Designing a minibinder against a DnaD N-terminal domain protein

A lone tryptophan stands out in the largely helical binding site on our target, the DnaD N-terminal domain-containing protein from Dadabacteria bacterium. All structures and binding outcomes here are computer predictions, not measurements.

Target sequence: MSFKKQDKSKIIQIWGDILDEGFTSVPNLLLRYRANLGIKPQHLVLIIDIMSFKWDSQNPFPSYSALAQRAGVAERSIMRLVQDLEEMNLLIRKPRFDEETGAQITTIFDFRPLVQRLIEEMRKTQLEHTKETQTPEPVTRAGGGDKFVTQRRHI

Starting binder: GLSPAEIAFQLALQAIEEALKEAKENGEKLLSVVVPTPDGNGSIFIRGNAKFITENDLEFFKLQLIQYFSEEQAEELKEKLKAVVEELR

A model of the two together, with the target as the first chain:
Amino acid sequence: MSFKKQDKSKIIQIWGDILDEGFTSVPNLLLRYRANLGIKPQHLVLIIDIMSFKWDSQNPFPSYSALAQRAGVAERSIMRLVQDLEEMNLLIRKPRFDEETGAQITTIFDFRPLVQRLIEEMRKTQLEHTKETQTPEPVTRAGGGDKFVTQRRHI
Amino acid sequence: GLSPAEIAFQLALQAIEEALKEAKENGEKLLSVVVPTPDGNGSIFIRGNAKFITENDLEFFKLQLIQYFSEEQAEELKEKLKAVVEELR
């Protein structure tokens, strides 16, 4: 599906007719925390490819064959990358079935575990950052400036 | 009055609702949602034919939101978008 020609947004001004082929948004958290997840560049590209597939076909659920063809690699390479992500608990594979025949058509790649893990990494880093940037401890009567002022008076 | 964070959340809900109205008026299933960020420095964006927006797209939308909204608010915004997508098919 392409963008309407009457859309005058800055995205259309920058990209023009390229947008007719589609546009895949990539969450910055995925880019920021990918190393914390232990994923490699090939895993990241696969995730993005799966998310982009709806623009290249009328089916948002790509087969291993379709993914391999787009990536220019053997199908077994895609299967291995999916297995890696599954073993890392970053995706779940679910069967997709034809409603009329009951036959499995392709696989649904559920990235909810990836998303949950990224949220956890973000929160862990934010907590660590808050502790590192915490201001000095509150001034108390024993350690505060009031103590110094009082002692100056006695000097 | 509403705090700036509460205002931003209500604007996000409104943005999703307005995207549904716009899609219906145009007779096309292209959904385009632009949620302004609470800090005013950017926007959270999702665009696509409602027919092809998957659960992964909704979760990635939530992932963009969680940087700016509480997890409860981000889940609510995601669920509202899901309802809009399902209404458009």

The binder's second helix lies across the site, flanked by a loop and a strand. Each candidate is compared with the parent, the best design up to that point. Mutations are always in the binder.

1. T54L changes a loop threonine that rests against the target's Pro60 and Phe61. The calculation strongly disfavors it, and no reliable binding pose emerges. Leucine may be too large here, or the loop may depend on threonine's hydroxyl or branched shape.

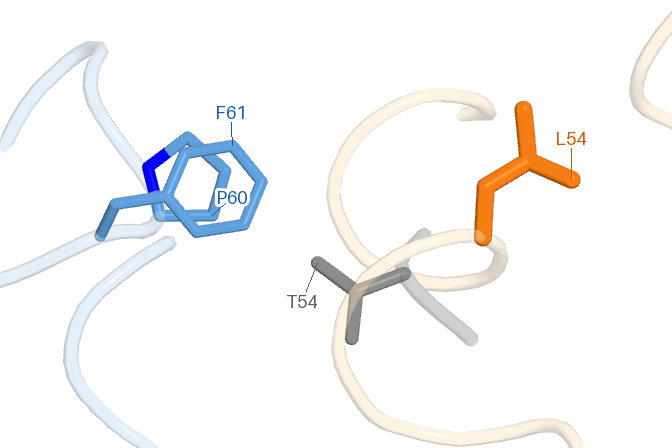
T54L near the target's Pro60 and Phe61, with the old side chain gray, the new one orange and target residues blue. Dashes in these pictures mark polar contacts in a single prediction; the description keeps to bonds found in a majority of the models.

2. R47F replaces an arginine in the second strand that only grazes the target's Trp55. The candidate is a poorer predicted binder. The new ring meets the target's Phe23, but the pose shifts, and the binder's loop gains contact with Trp55 and Ser57 while losing Gln58 and Pro60. That exchange may cost more than the aromatic contact returns.

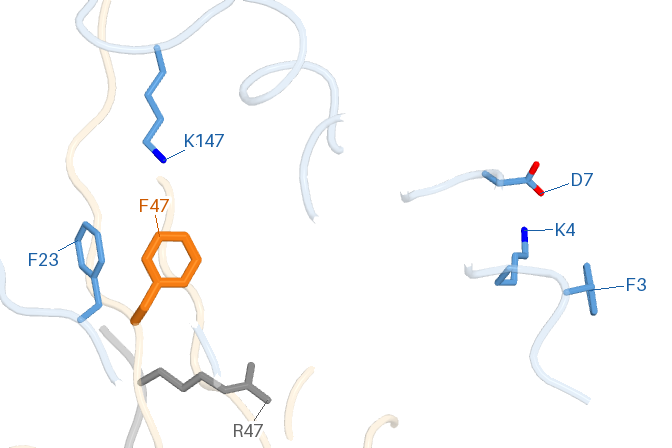
R47F with the target's Phe3, Lys4, Asp7 and Phe23.

3. L30T/D57K alters a leucine with no consistent target contact and an aspartate that forms a salt bridge with the target's Lys54. The pair is predicted to be highly deleterious, leaving no credible pose. Repulsion between lysines is a plausible cause, although L30T may contribute.

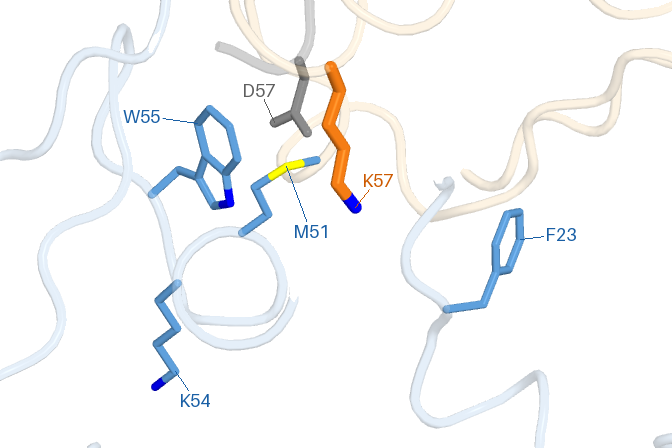
D57K with the target's Met51, Lys54 and Trp55.

4. F52N/E59M changes a loop phenylalanine lying on the target's Lys54, Gln58 and Pro60, and a glutamate that touches Val115 and pairs with Arg112. This is a better predicted binder and becomes the parent. In a shifted pose, the binder's Asn52 hydrogen-bonds to the backbone of the target's Lys54 and Asp56, while Met59 lies against Arg112 and Val115. The hydrogen bonds may outweigh the lost salt bridge, but neither mutation is tested alone.

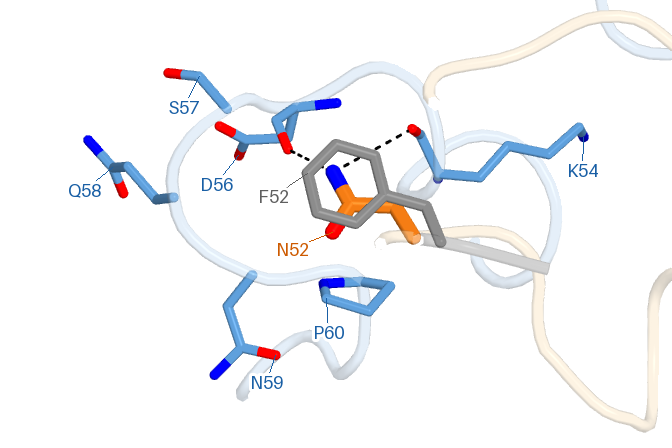
F52N with the target's Lys54, Asp56, Gln58 and Pro60.

5. F45H/L63M changes two hydrophobic residues. The binder's Phe45 touches the target's Ile11, Leu19 and Phe23, with a backbone hydrogen bond to Ser25, and Leu63 sits among Pro27, Val115, Leu118 and Ile119. Predicted binding is much poorer, with no dependable pose. Histidine's polarity or methionine's different shape could each spoil nonpolar packing.

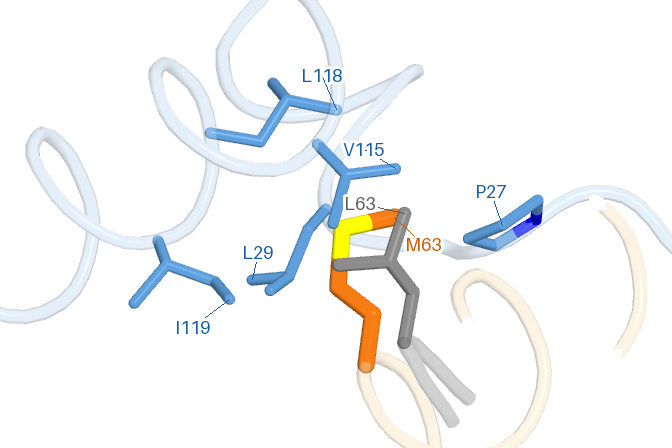
L63M among the target's Pro27, Val115, Leu118 and Ile119.

6. L11F/L63I mutates a first-helix leucine touching the target's Phe3, along with Leu63 in its hydrophobic patch. The result is predicted to be neutral, so the parent stays. The binder's Phe11 finds no lasting contact, and Ile63 keeps the target's Pro27, Val115 and Ile119 but loses Leu118. An aliphatic residue of the same size appears tolerable at 63.

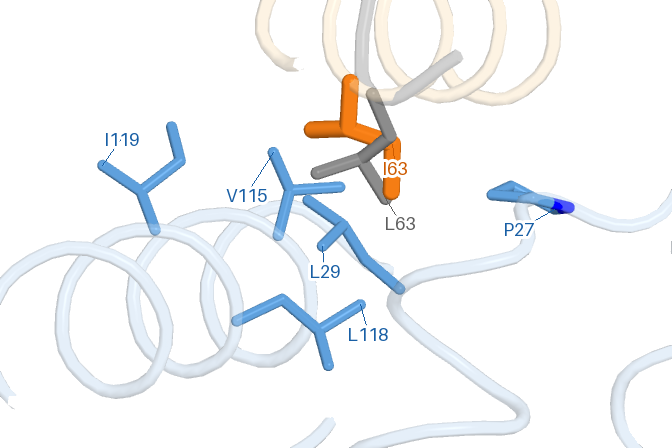
L63I with the target's Pro27, Val115, Leu118 and Ile119.

7. L63F/Q67Y puts aromatic rings in place of that same leucine and of a glutamine that touches the target's Leu29 and hydrogen-bonds to Arg32. The calculation disfavors this heavily and cannot place the binder with confidence. Two bulky rings one helical turn apart may crowd the interface, though either alone could be responsible.

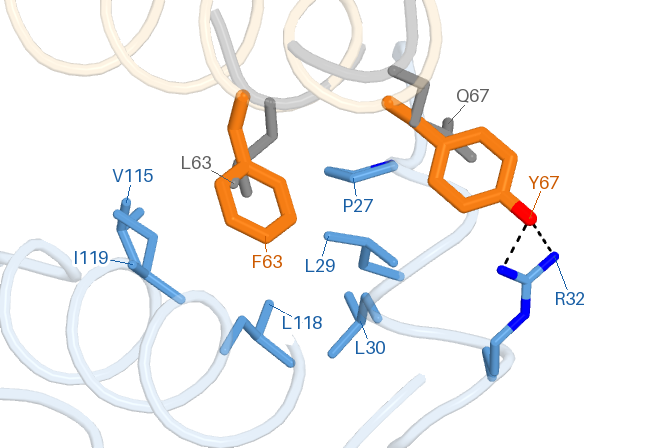
Q67Y and L63F with the target's Pro27, Leu29, Arg32 and Val115.

8. M59A trims the methionine lying against the target's Arg112 and Val115. Predicted binding hardly changes, and the parent is kept. Alanine still reaches Val115, so the long side chain seems to add little. The gain in candidate 4 therefore probably owes more to Asn52, or to removing the glutamate, than to methionine itself.

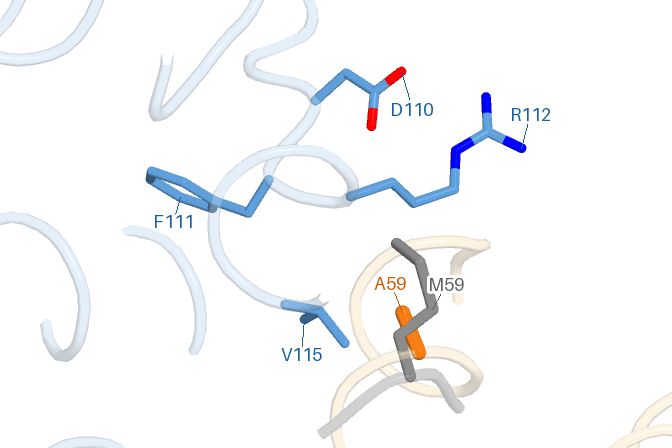
M59A beside the target's Arg112 and Val115.

9. N56D/M59L changes that methionine again, together with an asparagine that touches the target's Met51 and Phe111 and hydrogen-bonds to the backbone of Phe109 and Phe111. The candidate is a far poorer predicted binder, without a convincing pose. Since position 59 tolerates alanine, suspicion falls on N56D. Aspartate lacks the amide's hydrogen-bond donor and brings a charge close to nonpolar groups.

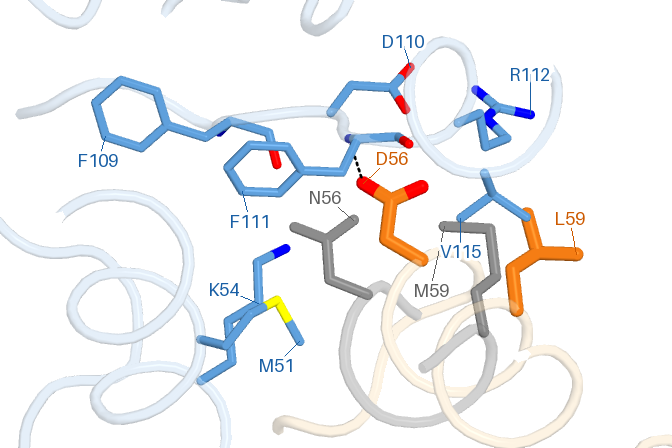
N56D and M59L with the target's Met51, Phe109, Phe111, Arg112 and Val115.

10. T37N/Q67E alters a loop threonine with no regular target contact and the glutamine that meets the target's Leu29 and Arg32. The calculation favors the pair, which is carried forward. The binder's Asn37 still has no consistent partner, while Glu67 keeps Leu29 and turns the hydrogen bond with Arg32 into a salt bridge. Charge pairing is the likelier explanation, although it is not isolated.

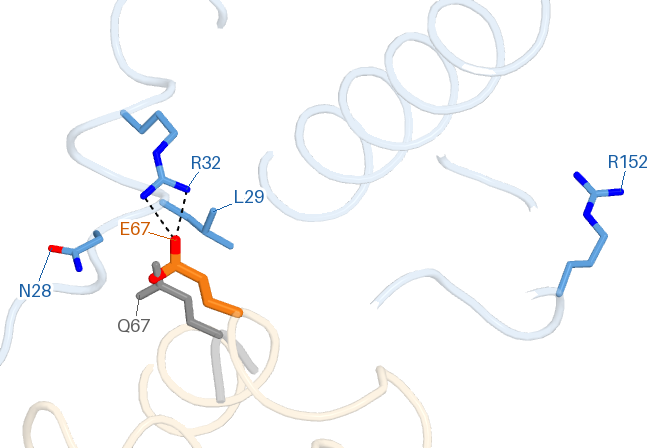
Q67E with the target's Asn28, Leu29 and Arg32.

11. N56L/F60L replaces the backbone-binding asparagine and a phenylalanine nestled among the target's Pro27, Ile47, Met51, Leu114 and Val115. The predicted effect is severely deleterious, and no trustworthy pose remains. Leucine cannot make side-chain hydrogen bonds at 56 and probably underfills the pocket at 60. Either loss might suffice.

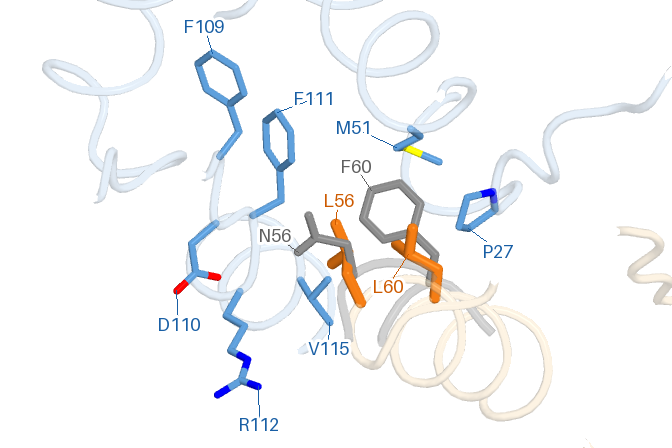
F60L and N56L with the target's Pro27, Met51, Phe109, Phe111 and Val115.

12. N56E/L63A mutates the asparagine bonded to the target's Phe109 and Phe111, and the leucine against Pro27, Val115, Leu118 and Ile119. This candidate is strongly disfavored, with no well-defined pose. Glutamate is longer than asparagine and lacks its donor, while alanine would leave a hydrophobic gap. The two effects cannot be separated.

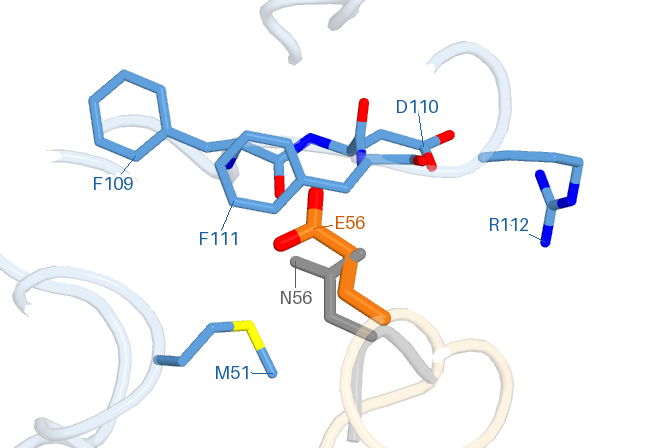
N56E with the target's Met51, Phe109 and Phe111.

13. V34K/F45Q changes two strand residues, a valine touching the target's Lys8 and the phenylalanine that, in this parent, contacts Phe23 and bonds to Ser25. The outcome is a poorer predicted binder. The binder's Lys34 has no stable contact, Gln45 keeps both partners, and the pose shifts, with Leu63 leaving the target's Ile119. Repulsion from Lys8 or less nonpolar surface at 45 could explain the decline.

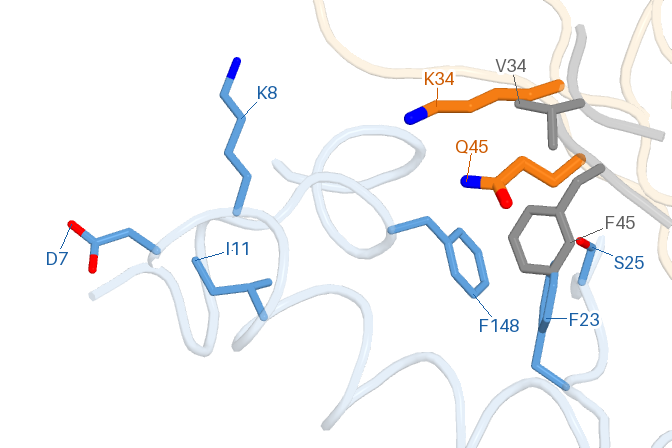
F45Q and V34K with the target's Lys8, Ile11, Phe23 and Ser25.

14. L30F/N52W enlarges a leucine that now touches the target's Trp55 and the loop asparagine that touches Pro60 and bonds to the Lys54 backbone. The calculation is essentially indifferent, and the parent stands. The binder's Phe30 stays on Trp55, while Trp52 spreads over the target's Lys54, Gln58, Asn59 and Pro60 and hydrogen-bonds to the Gln58 backbone. Like asparagine, and unlike phenylalanine, tryptophan has a side-chain donor, which may matter more here than size.

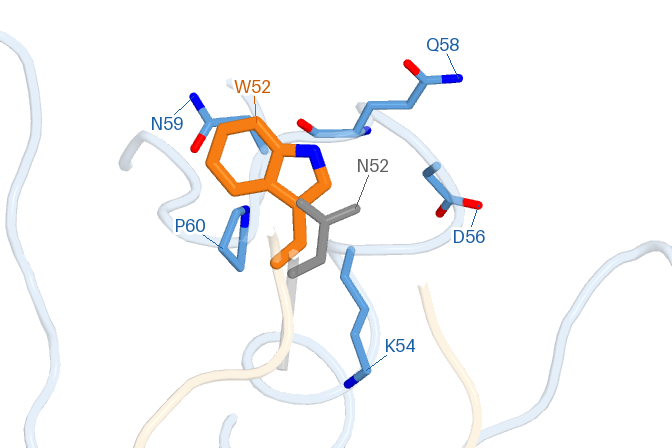
N52W with the target's Lys54, Gln58, Asn59 and Pro60.

15. E67K reverses the charge of the glutamate that touches the target's Leu29 and pairs with Arg32. It is predicted to be very deleterious, and the binder no longer docks reliably. Lysine removes the salt bridge and probably repels Arg32. This single mutation supports the electrostatic reading of candidate 10.

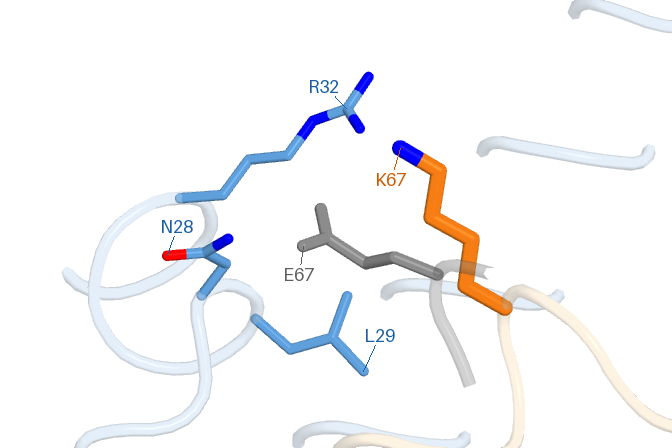
E67K with the target's Asn28, Leu29 and Arg32.

16. I66L swaps an isoleucine touching the target's Leu29, Ile119 and Met122 for its isomer. The change is predicted to be beneficial and gives a new parent. The binder's Leu66 keeps Ile119 and Met122 but leaves Leu29. Nearby, Glu67 gains a hydrogen bond to the target's Asn28, and Leu63 loses Ile119. Leucine's greater helix propensity, or a better seating of Glu67, may account for the gain.

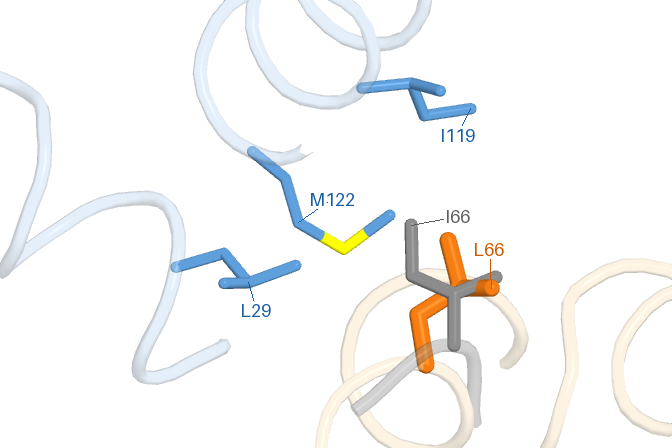
I66L with the target's Leu29, Ile119 and Met122.

17. K62R replaces a helix lysine that only brushes the target's Ile119. The calculation disfavors it, so the parent is retained. Arginine makes the same marginal contact, and the contacts do not explain the difference.

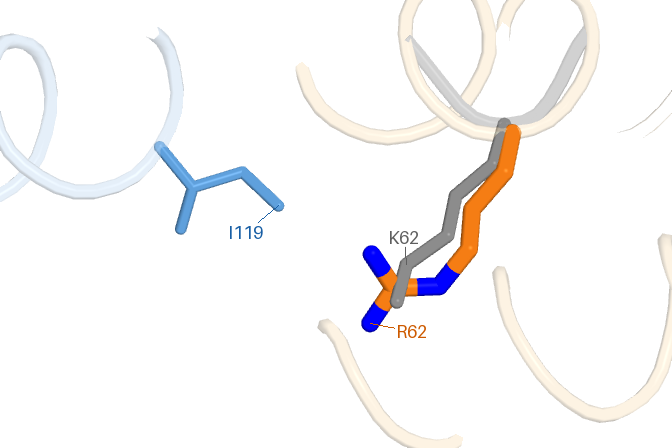
K62R beside the target's Ile119.

The best design is candidate 16, which carries T37N/F52N/E59M/I66L/Q67E. It is a far better predicted binder than the starting design, and its interface is modelled with confidence.

Final binder: GLSPAEIAFQLALQAIEEALKEAKENGEKLLSVVVPNPDGNGSIFIRGNAKNITENDLMFFKLQLLEYFSEEQAEELKEKLKAVVEELR

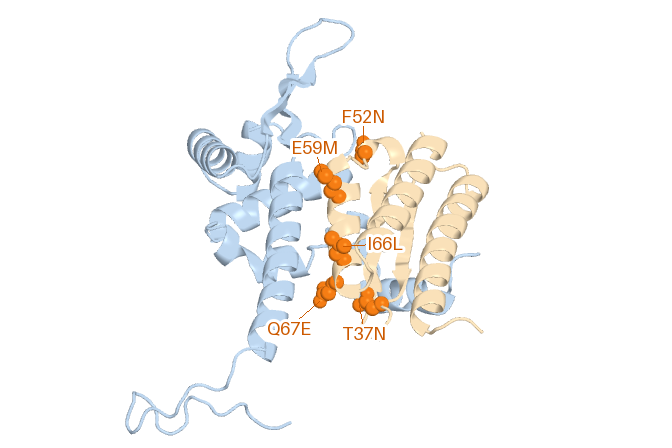
The final complex, with the target pale blue, the binder pale orange and side chains that differ from the start as orange spheres.

For this target, the predictions favor a helix with a hydrophobic face. The binder's Phe60 fills the pocket around the target's Pro27, Met51 and Leu114, leucine or isoleucine at 63 covers Val115, and leucine at 66 meets Ile119 and Met122. On the neighboring strand, Phe45 covers the target's Ile11 and Phe23.

Around this core, the predictions favor matched polar groups. Asparagine at 56 bonds to the backbone of the target's Phe109 and Phe111, and a hydrogen-bond donor at 52 suits the loop beginning near the target's Lys54. The binder's acidic Glu67, Asp57 and Glu71 face the target's Arg32, Lys54 and Arg123, respectively, although Glu71 is untested. Position 59 can be methionine or alanine.

Single mutations argue against lysine at 67, leucine at 54, phenylalanine at 47 and arginine at 62. Replacing Asp57, Asn56, Phe60 or Phe45, or greatly changing the size of Leu63, also looks unfavorable, but that evidence comes only from paired mutations.